Mutating a nanobody against a pentapeptide repeat protein

The target was a pentapeptide repeat protein from Microseira wollei, or possibly one domain of it: MLNNADLRNAQLDGVKLVIADLSNADLTHASWRKAKLMGAILRDSNLSGADLSYADLSDADLRNAKLVGAKLVGANLSAADLSGADLSGANLEGAELSDAKL

The starting binder was a 126-residue nanobody: QVQLQESGGGLVAAGGSLRLSCAASGNISGIYSMGWYRQAPGKERELVASIESDGRTNYADSVKGRFTISRDNAKNTVYLAMASLKPEDTAVYYCAALVLEGPRGGGGIGLASNYWGQGTQVTVSS

The two are predicted to dock like this:
């Protein structure tokens, strides 16, 4: 569906992409403020520099995702799988990480 | 809990170099990564460079080939060597640490804490 998509710099604030397949997508510098991404498949995606502030990423599959410098302020990452993810330089102030795999 | 002390900013002519230092102290065992952000007037903070405990580094595209992040583990200090400086590099530079706490592998409340230094001004004159 959106696997392998090129969405660099996309303006996607508030979009609803629940359980969407975004695996291997290039989402660098995309804006996803307040997006609804519950259960989204983001495995191996590149979210570096993306703005995911206040997004709902609960139950998302973020295995091996690049989140370098991503803004995750107030994001809901409850029960998300972040195994192998690169969170270098990410801003996670106020993020919910209950039951998340790191 | 984590204290970050920056130094090394200042005024420099275009084409010049500066080296920023950031010493970490306090409860430093949980630090996942350290790095440098910058904030130009009217802009949001952006990542410049980061370094993980295993030495892996990341750079913003705008600074690749000009800036180098490194660390001295004995001093718990991270450095940013900035070369070929441009007027667009003018910003307040903040040292940052990301600490991840809580149970790994699920089960319980996870916490993330970002710590920031006070910032050091870098001004590049044309």
């Amino acid at each position: 569906m959106l696997n392998n998509a090129d969405l660099r710099n996309a303006q996607l604030d508030g979009v609803k992409l629940v359980i969407a397949d975004l695996s291997n997508a290039d989402l660098t510098h995309a804006s996803w403020r307040k997006a609804k991404l519950m259960g989204a498949i983001l495995r191996d995606s590149n979210l570096s520099g993306a703005d995911l502030s206040y997004a709902d990423l609960s139950d998302a599959d973020l295995r091996n995702a690049k989140l370098v410098g991503a803004k995750l302020v107030g994001a809901n990452l409850s029960a998300a799988d972040l195994s192998g993810a690169d969170l270098s330089g990410a801003n996670l102030e106020g993020a919910e990480l209950s039951d998340a795999k790191l | 809990q984590v204290q970050l002390q920056e130094s090394g900013g200042g005024l420099v002519a275009a084409g010049g170099s500066l080296r920023l230092s950031c010493a970490a102290s306090g409860n430093i065992s949980g630090i996942y990564s350290m790095g440098w952000y910058r904030q130009a007037p009217g802009k949001e903070r952006e990542l410049v460079a980061s370094i993980e405990s295993d030495g892996r580094t990341n750079y913003a595209d705008s600074v690749k080939g000009r800036f180098t992040i490194s660390r001295d583990n004995a001093k718990n200090t991270v450095y940013l060597a900035m070369a070929s400086l441009k007027p667009e590099d003018t910003a307040v530079y903040y040292c940052a640490a990301l600490v991840l706490e809580g149970p790994r592998g699920g089960g319980g409340i996870g916490l993330a804490s970002n710590y920031w230094g006070q910032g050091t001004q870098v001004t590049v004159s044309s």

The site lay in the target's loops. CDR1 and CDR3 of the binder met a stretch running from Ala85 to Glu93, while CDR2 and the framework covered part of that stretch and reached Val68, Gly69 and Lys71. Numbering is sequential along each chain and follows no antibody scheme. All structures and binding changes here were computed, and none was measured. Each trial was compared with the parent sequence, meaning the best design up to that point.

The first trial was p.Leu100Ile in CDR3, where the leucine grazed target Leu87, Leu92 and Leu102. Predicted affinity decreased relative to the parent sequence. The variant could not be placed reliably on the target. Isoleucine branches closer to the backbone and may have disturbed the loop, but such light contacts explained little.

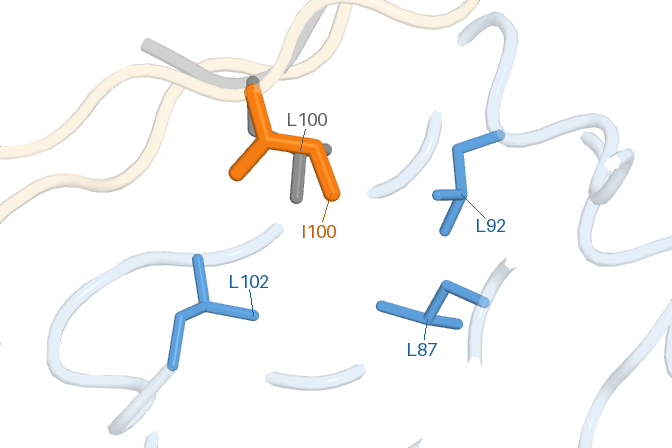
The p.Leu100Ile mutation beside target Leu87, Leu92 and Leu102, with the old side chain gray, the new one orange and target residues blue. Dashes in these pictures mark polar contacts in a single prediction; some don't hold up in repeat predictions, and the text doesn't count them.

Next came p.Glu52Asn in CDR2. The glutamate lay against target Ser88 and hydrogen-bonded to it, close to the like-charged Asp86. In the model, this mutation seemed to help binding, and it was carried forward. Asn52 only brushed Ser88, and binder Tyr32 lost its hydrogen bond to the target's Ala85 backbone. Removing the repulsion between carboxylates probably outweighed those losses.

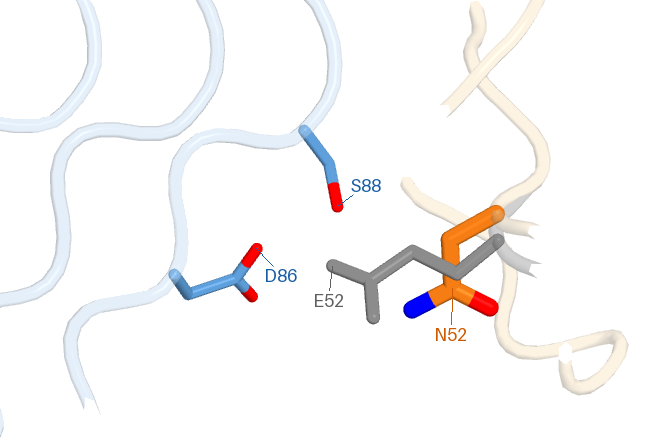
The p.Glu52Asn mutation with target Asp86 and Ser88.

In p.Asn52Leu + p.Leu98Val, the asparagine had been lightly touching target Ser88, while Leu98 of CDR3 rested on target Leu87 and Leu92. Carrying both mutations, the binder was predicted to bind far worse than the parent sequence. No dependable binding geometry emerged. Valine may have been too short to reach the leucines, or Leu52 ill-suited to polar surroundings; the trial could not separate the two.

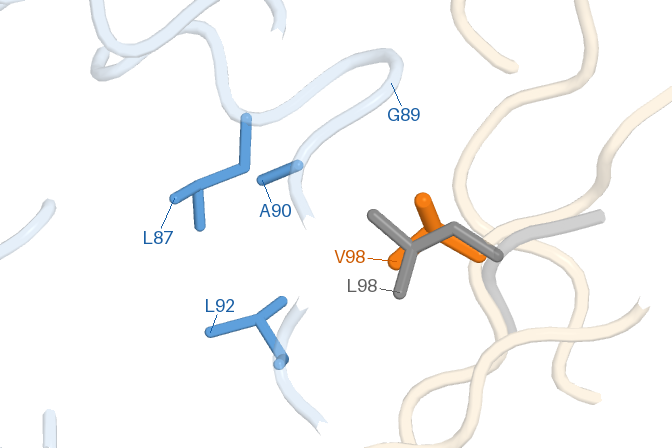
The p.Leu98Val mutation with target Leu87, Gly89, Ala90 and Leu92.

The p.Asn114Leu mutation replaced a CDR3 residue that hydrogen-bonded to the target backbone at Ala90, Leu92 and Glu93 and lay against Asn91 and Glu93. Computed affinity fell sharply, and the complex became uncertain. Leucine is close to asparagine in size but has no amide, so it presumably left those backbone groups without a partner.

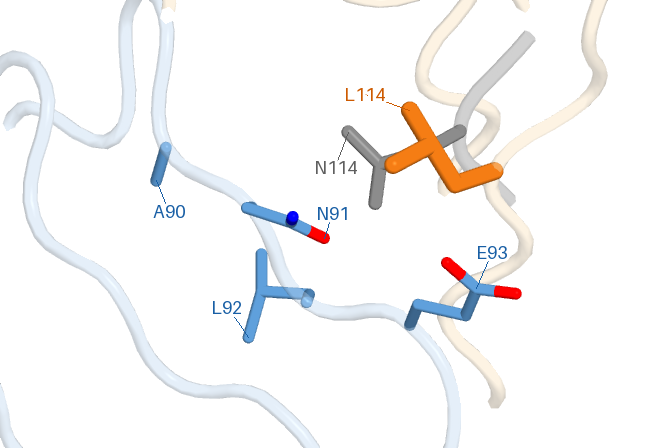
The p.Asn114Leu mutation with target Ala90, Asn91, Leu92 and Glu93.

The pair p.Leu98Met + p.Leu100Val changed both binder leucines facing target Leu87 and Leu92, the former in close contact and the latter only grazing them. The model suggested this hurt binding badly, and it offered no trustworthy placement. Both replacements were hydrophobic, so side-chain shape seemed to matter, though neither could be blamed individually.

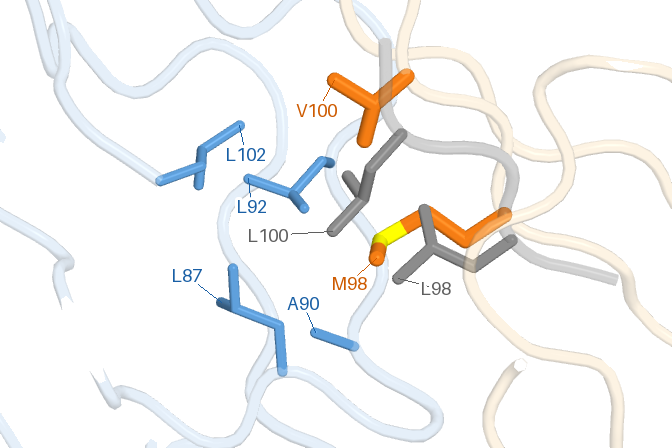
The p.Leu98Met + p.Leu100Val mutations with target Leu87, Ala90, Leu92 and Leu102.

Then came p.Leu98Phe + p.Gly108His. Leu98 sat on the same target leucines, and Gly108, also in CDR3, hydrogen-bonded through its backbone to target Asp99. With these mutations the binder was expected to bind much worse than the parent sequence. Its position was again unresolved. A ring at 98 might have crowded the leucines, or histidine might have altered the glycine-rich loop.

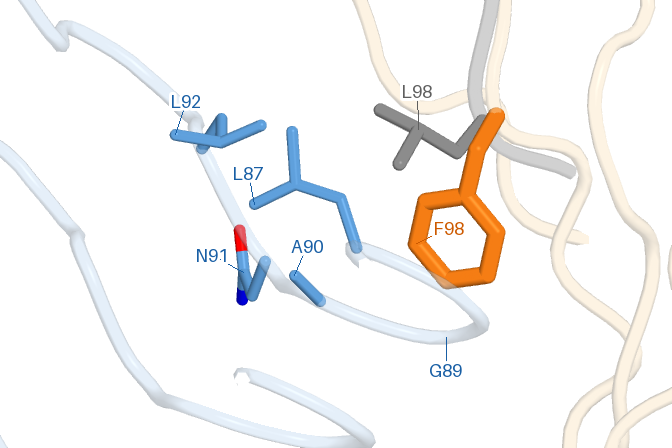
The p.Leu98Phe mutation with target Leu87, Gly89, Ala90, Asn91 and Leu92, the variant laid onto the earlier design's pose.

The next trial, p.Gly102Met + p.Gly108Tyr, combined a CDR3 glycine that had no lasting target contact with the one bonded to target Asp99. Predicted affinity increased, and both mutations entered the parent sequence. Binder Met102 settled against target Leu102. Tyr108 lay on target Asp99 and Lys101 without the glycine's hydrogen bonds, and binder Gly107 gained a backbone-to-backbone hydrogen bond with target Leu102. The larger side chains probably buried more surface and may have steadied the loop, but the credit belonged to the pair.

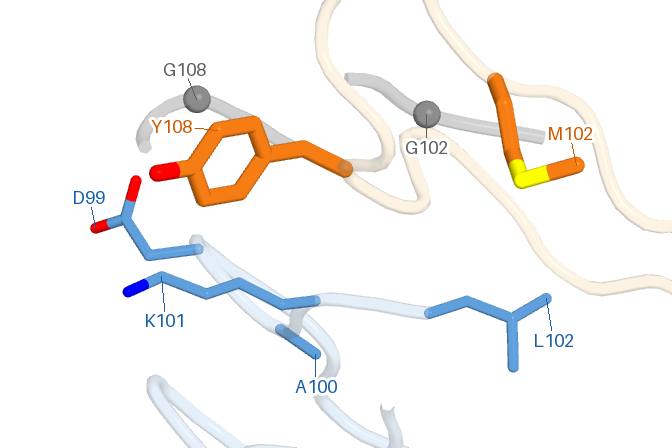
The p.Gly102Met + p.Gly108Tyr mutations with target Asp99, Ala100, Lys101 and Leu102, the old binder laid onto the new pose.

Next door, p.Ile109Met replaced a residue that contacted target Leu97 and Leu102 and made a backbone-to-backbone hydrogen bond with Ala100. By the prediction, it seemed to hurt binding. Yet methionine kept those interactions and also leaned on Ala100, while binder Arg56 regained the salt bridge it had originally made with target Asp86. The contacts did not explain the loss; methionine's greater flexibility was one possible cost.

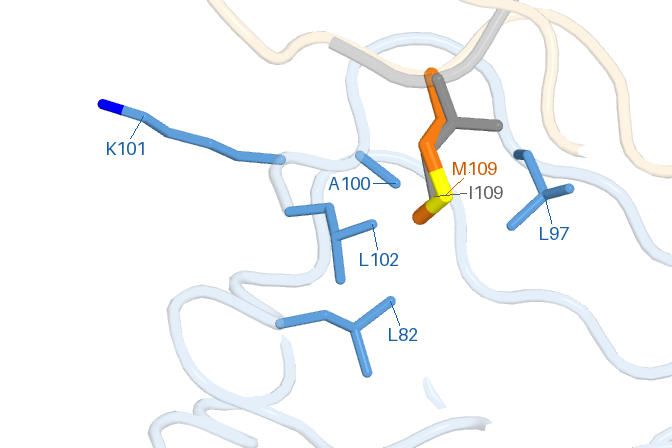
The p.Ile109Met mutation with target Leu82, Leu97, Ala100, Lys101 and Leu102.

In CDR1, p.Tyr32Asn replaced a tyrosine that lay on target Leu87 and Ser88 and hydrogen-bonded to the Leu87 backbone. The modelled binder bound far worse than the parent sequence and had no well-defined position. Asparagine can form hydrogen bonds, but it probably lacked the reach and the broad face of the tyrosine.

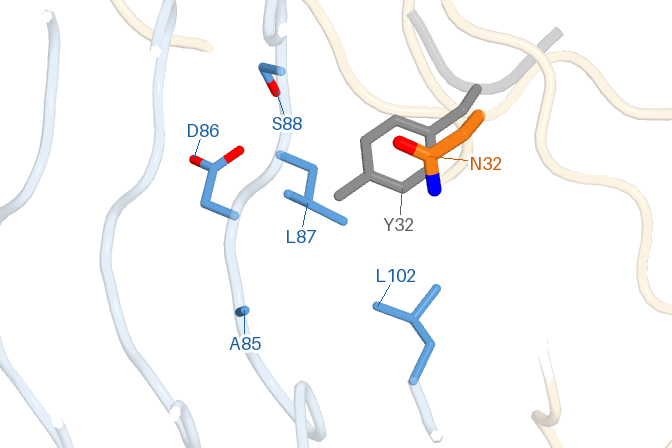
The p.Tyr32Asn mutation with target Ala85, Asp86, Leu87, Ser88 and Leu102.

The combination p.Tyr32Phe + p.Ser113Tyr changed that same tyrosine along with a CDR3 serine that made no persistent target contact. Computed affinity decreased. Phe32 still rested on target Leu87 but lost the hydrogen bond and the Ser88 contact, and Tyr113 found no stable partner. The missing hydroxyl at 32 was the likelier cause, although an effect of Tyr113 could not be excluded.

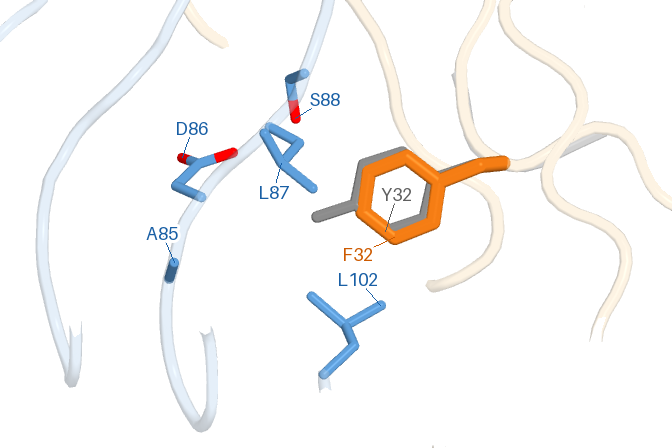
The p.Tyr32Phe mutation with target Ala85, Asp86, Leu87, Ser88 and Leu102.

The p.Leu111Arg mutation altered another CDR3 residue with no consistent target contact. It appeared to help predicted binding and was kept. Arg111 did not engage the target either, so direct contacts offered no explanation. Arginine may have suited an exposed position better, or been drawn from a distance to the target's acidic residues.

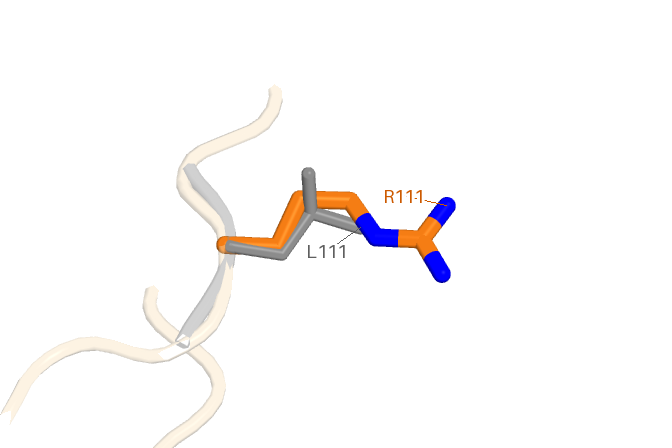
The p.Leu111Arg mutation, with no target residue close enough to be drawn.

In CDR2, p.Asn58His replaced an asparagine lying against target Val68. Carrying it, the binder was predicted to bind much like the parent sequence, which stayed unchanged. Histidine retained the Val68 contact and added a hydrogen bond to target Asp86. That bond may have been worth little more than the bonds to water it replaced.

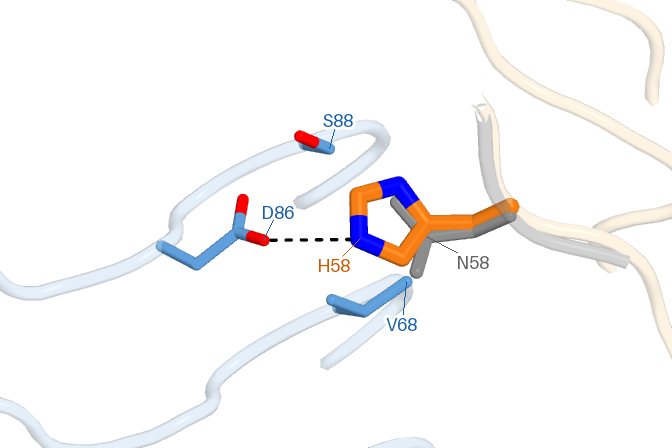
The p.Asn58His mutation with target Val68, Asp86 and Ser88.

With p.Tyr32Gly, the side chain was removed from a tyrosine that now touched target Leu102 as well as Leu87 and Ser88, and still bonded to the Leu87 backbone. Modelled affinity dropped steeply, and no credible complex emerged. Taken with the asparagine and phenylalanine variants, this suggested that the ring provided essential contact and the hydroxyl added to it.

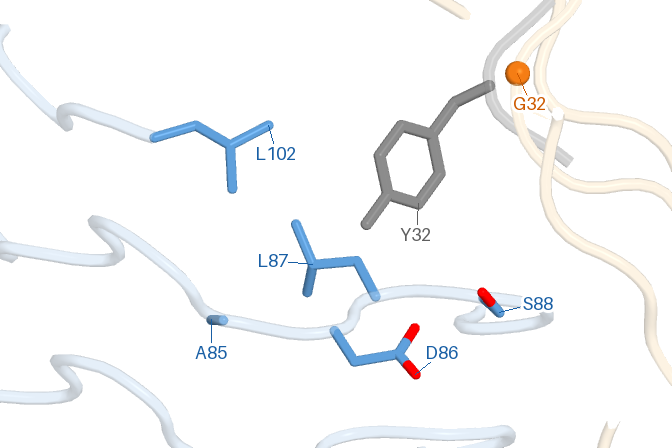
The p.Tyr32Gly mutation with target Ala85, Asp86, Leu87, Ser88 and Leu102, the variant laid onto the earlier design's pose.

Then p.Leu98Phe was tried alone, with Leu98 still seated on target Leu87 and Leu92. The prediction was that it hurt binding severely, and the binder's placement became unreliable. Phenylalanine was therefore damaging without His108, at least in this parent sequence. A close fit for leucine's shape would account for this and agree with the earlier pairs containing valine or methionine at 98.

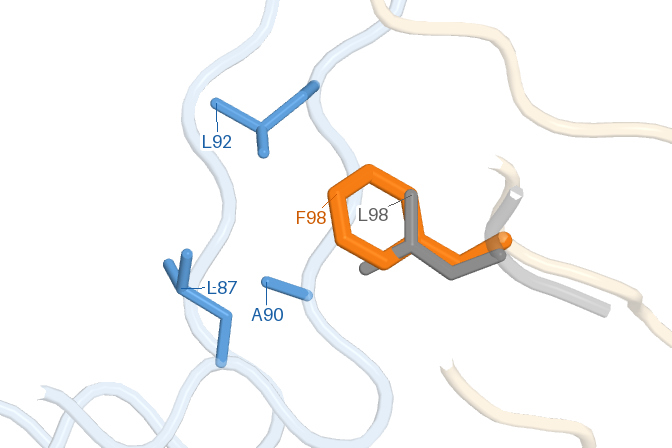
The p.Leu98Phe mutation with target Leu87, Ala90 and Leu92.

The trial of p.Ser33Gly + p.Ser50Phe spanned CDR1 and CDR2. Ser33 touched target Ser88 and hydrogen-bonded to the Gly89 backbone, while Ser50 skimmed Val68, Ser88 and Gly89. The resulting binder was expected to bind about as well as the parent sequence and was not adopted. Gly33 lost its hold on the target, but Phe50 covered Ser88 and Gly89. Binder Tyr37 also came to rest on Gly89, and binder Asn52 and Asn58 gained hydrogen bonds to Ser88. Gains and losses plausibly cancelled.

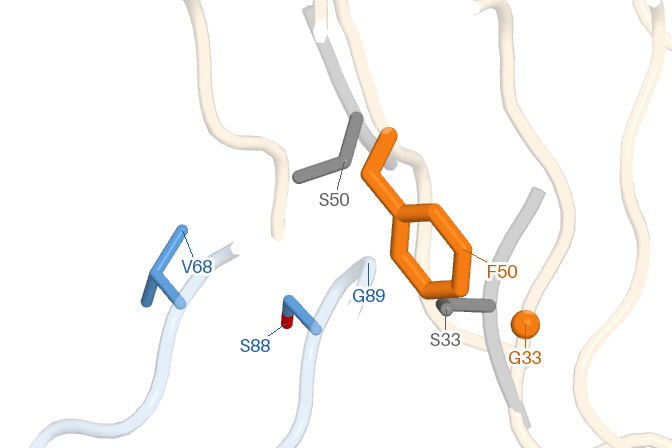
The p.Ser33Gly + p.Ser50Phe mutations with target Val68, Ser88 and Gly89.

Back in CDR3, p.Gly106Val replaced a glycine in glancing contact with target Lys101. Predicted affinity decreased. Val106 made no lasting contact, binder Tyr108 lost touch with target Asp99, and binder Glu44 came near the like-charged target Asp51. Valine permits fewer backbone conformations than glycine and may have reshaped the loop.

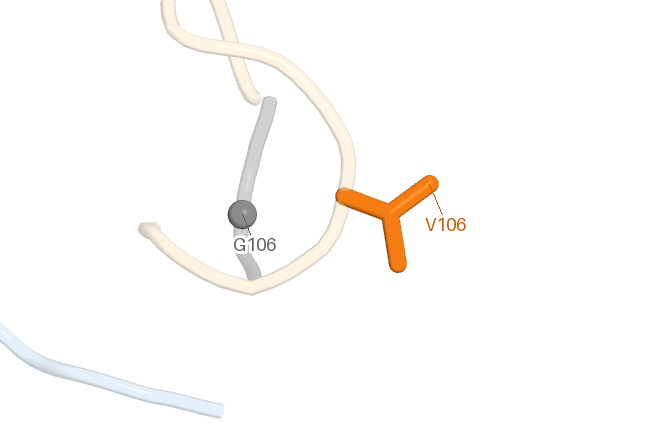
The p.Gly106Val mutation, with no target residue close enough to be drawn.

The p.Ala112Val mutation enlarged a CDR3 side chain resting on target Leu92. In the model it seemed to hurt binding. Valine kept that contact and also reached target Leu97, so the contacts alone did not account for the result. The extra bulk may have strained an already snug fit.

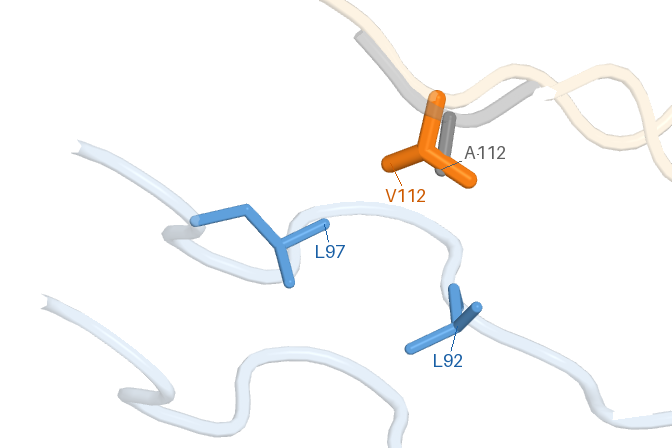
The p.Ala112Val mutation with target Leu92 and Leu97.

The best design overall carried p.Glu52Asn + p.Gly102Met + p.Gly108Tyr + p.Leu111Arg and was predicted to bind far better than the starting nanobody. Its sequence was: QVQLQESGGGLVAAGGSLRLSCAASGNISGIYSMGWYRQAPGKERELVASINSDGRTNYADSVKGRFTISRDNAKNTVYLAMASLKPEDTAVYYCAALVLEMPRGGGYIGRASNYWGQGTQVTVSS

Its interface was modelled with confidence and included a salt bridge from binder Arg104 to target Asp99 and a hydrogen bond from binder Trp116 to target Glu93.

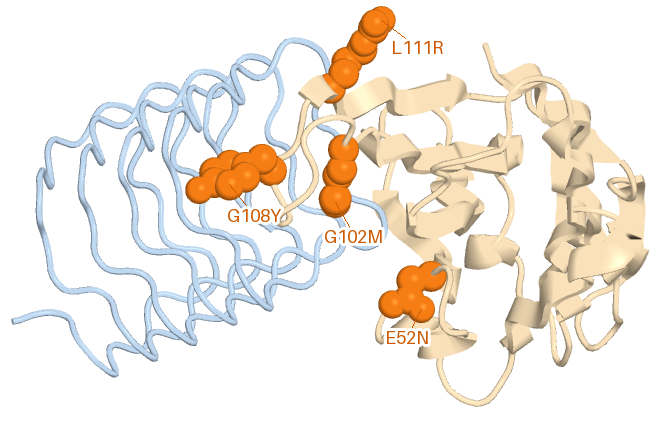
The whole final complex, with the target pale blue, the binder pale orange and the side chains that differ from the start as orange spheres.

For this target, the predictions favored a binder that covered the exposed leucines with well-fitted side chains and satisfied the backbone beside them. The binder positions that appeared to carry the interface were 32, with a tyrosine on target Leu87; 98, with a leucine on target Leu87 and Leu92; and 114, with an amide bonding to the target backbone around Leu92. Nearby, binder Leu100, Ile109 and the small Ala112 fared better than similar hydrophobic substitutes. Methionine at 102 and tyrosine at 108, taken together, extended the interface across target Asp99, Lys101 and Leu102. The predictions also preferred neutral asparagine at 52, arginine at 111 and glycine at 106, whereas 58, and 33 and 50 as a pair, tolerated change. They argued against placing an acid beside target Asp86, changing the binder side chains at 32, 98 or 114, or adding bulk merely to make another contact.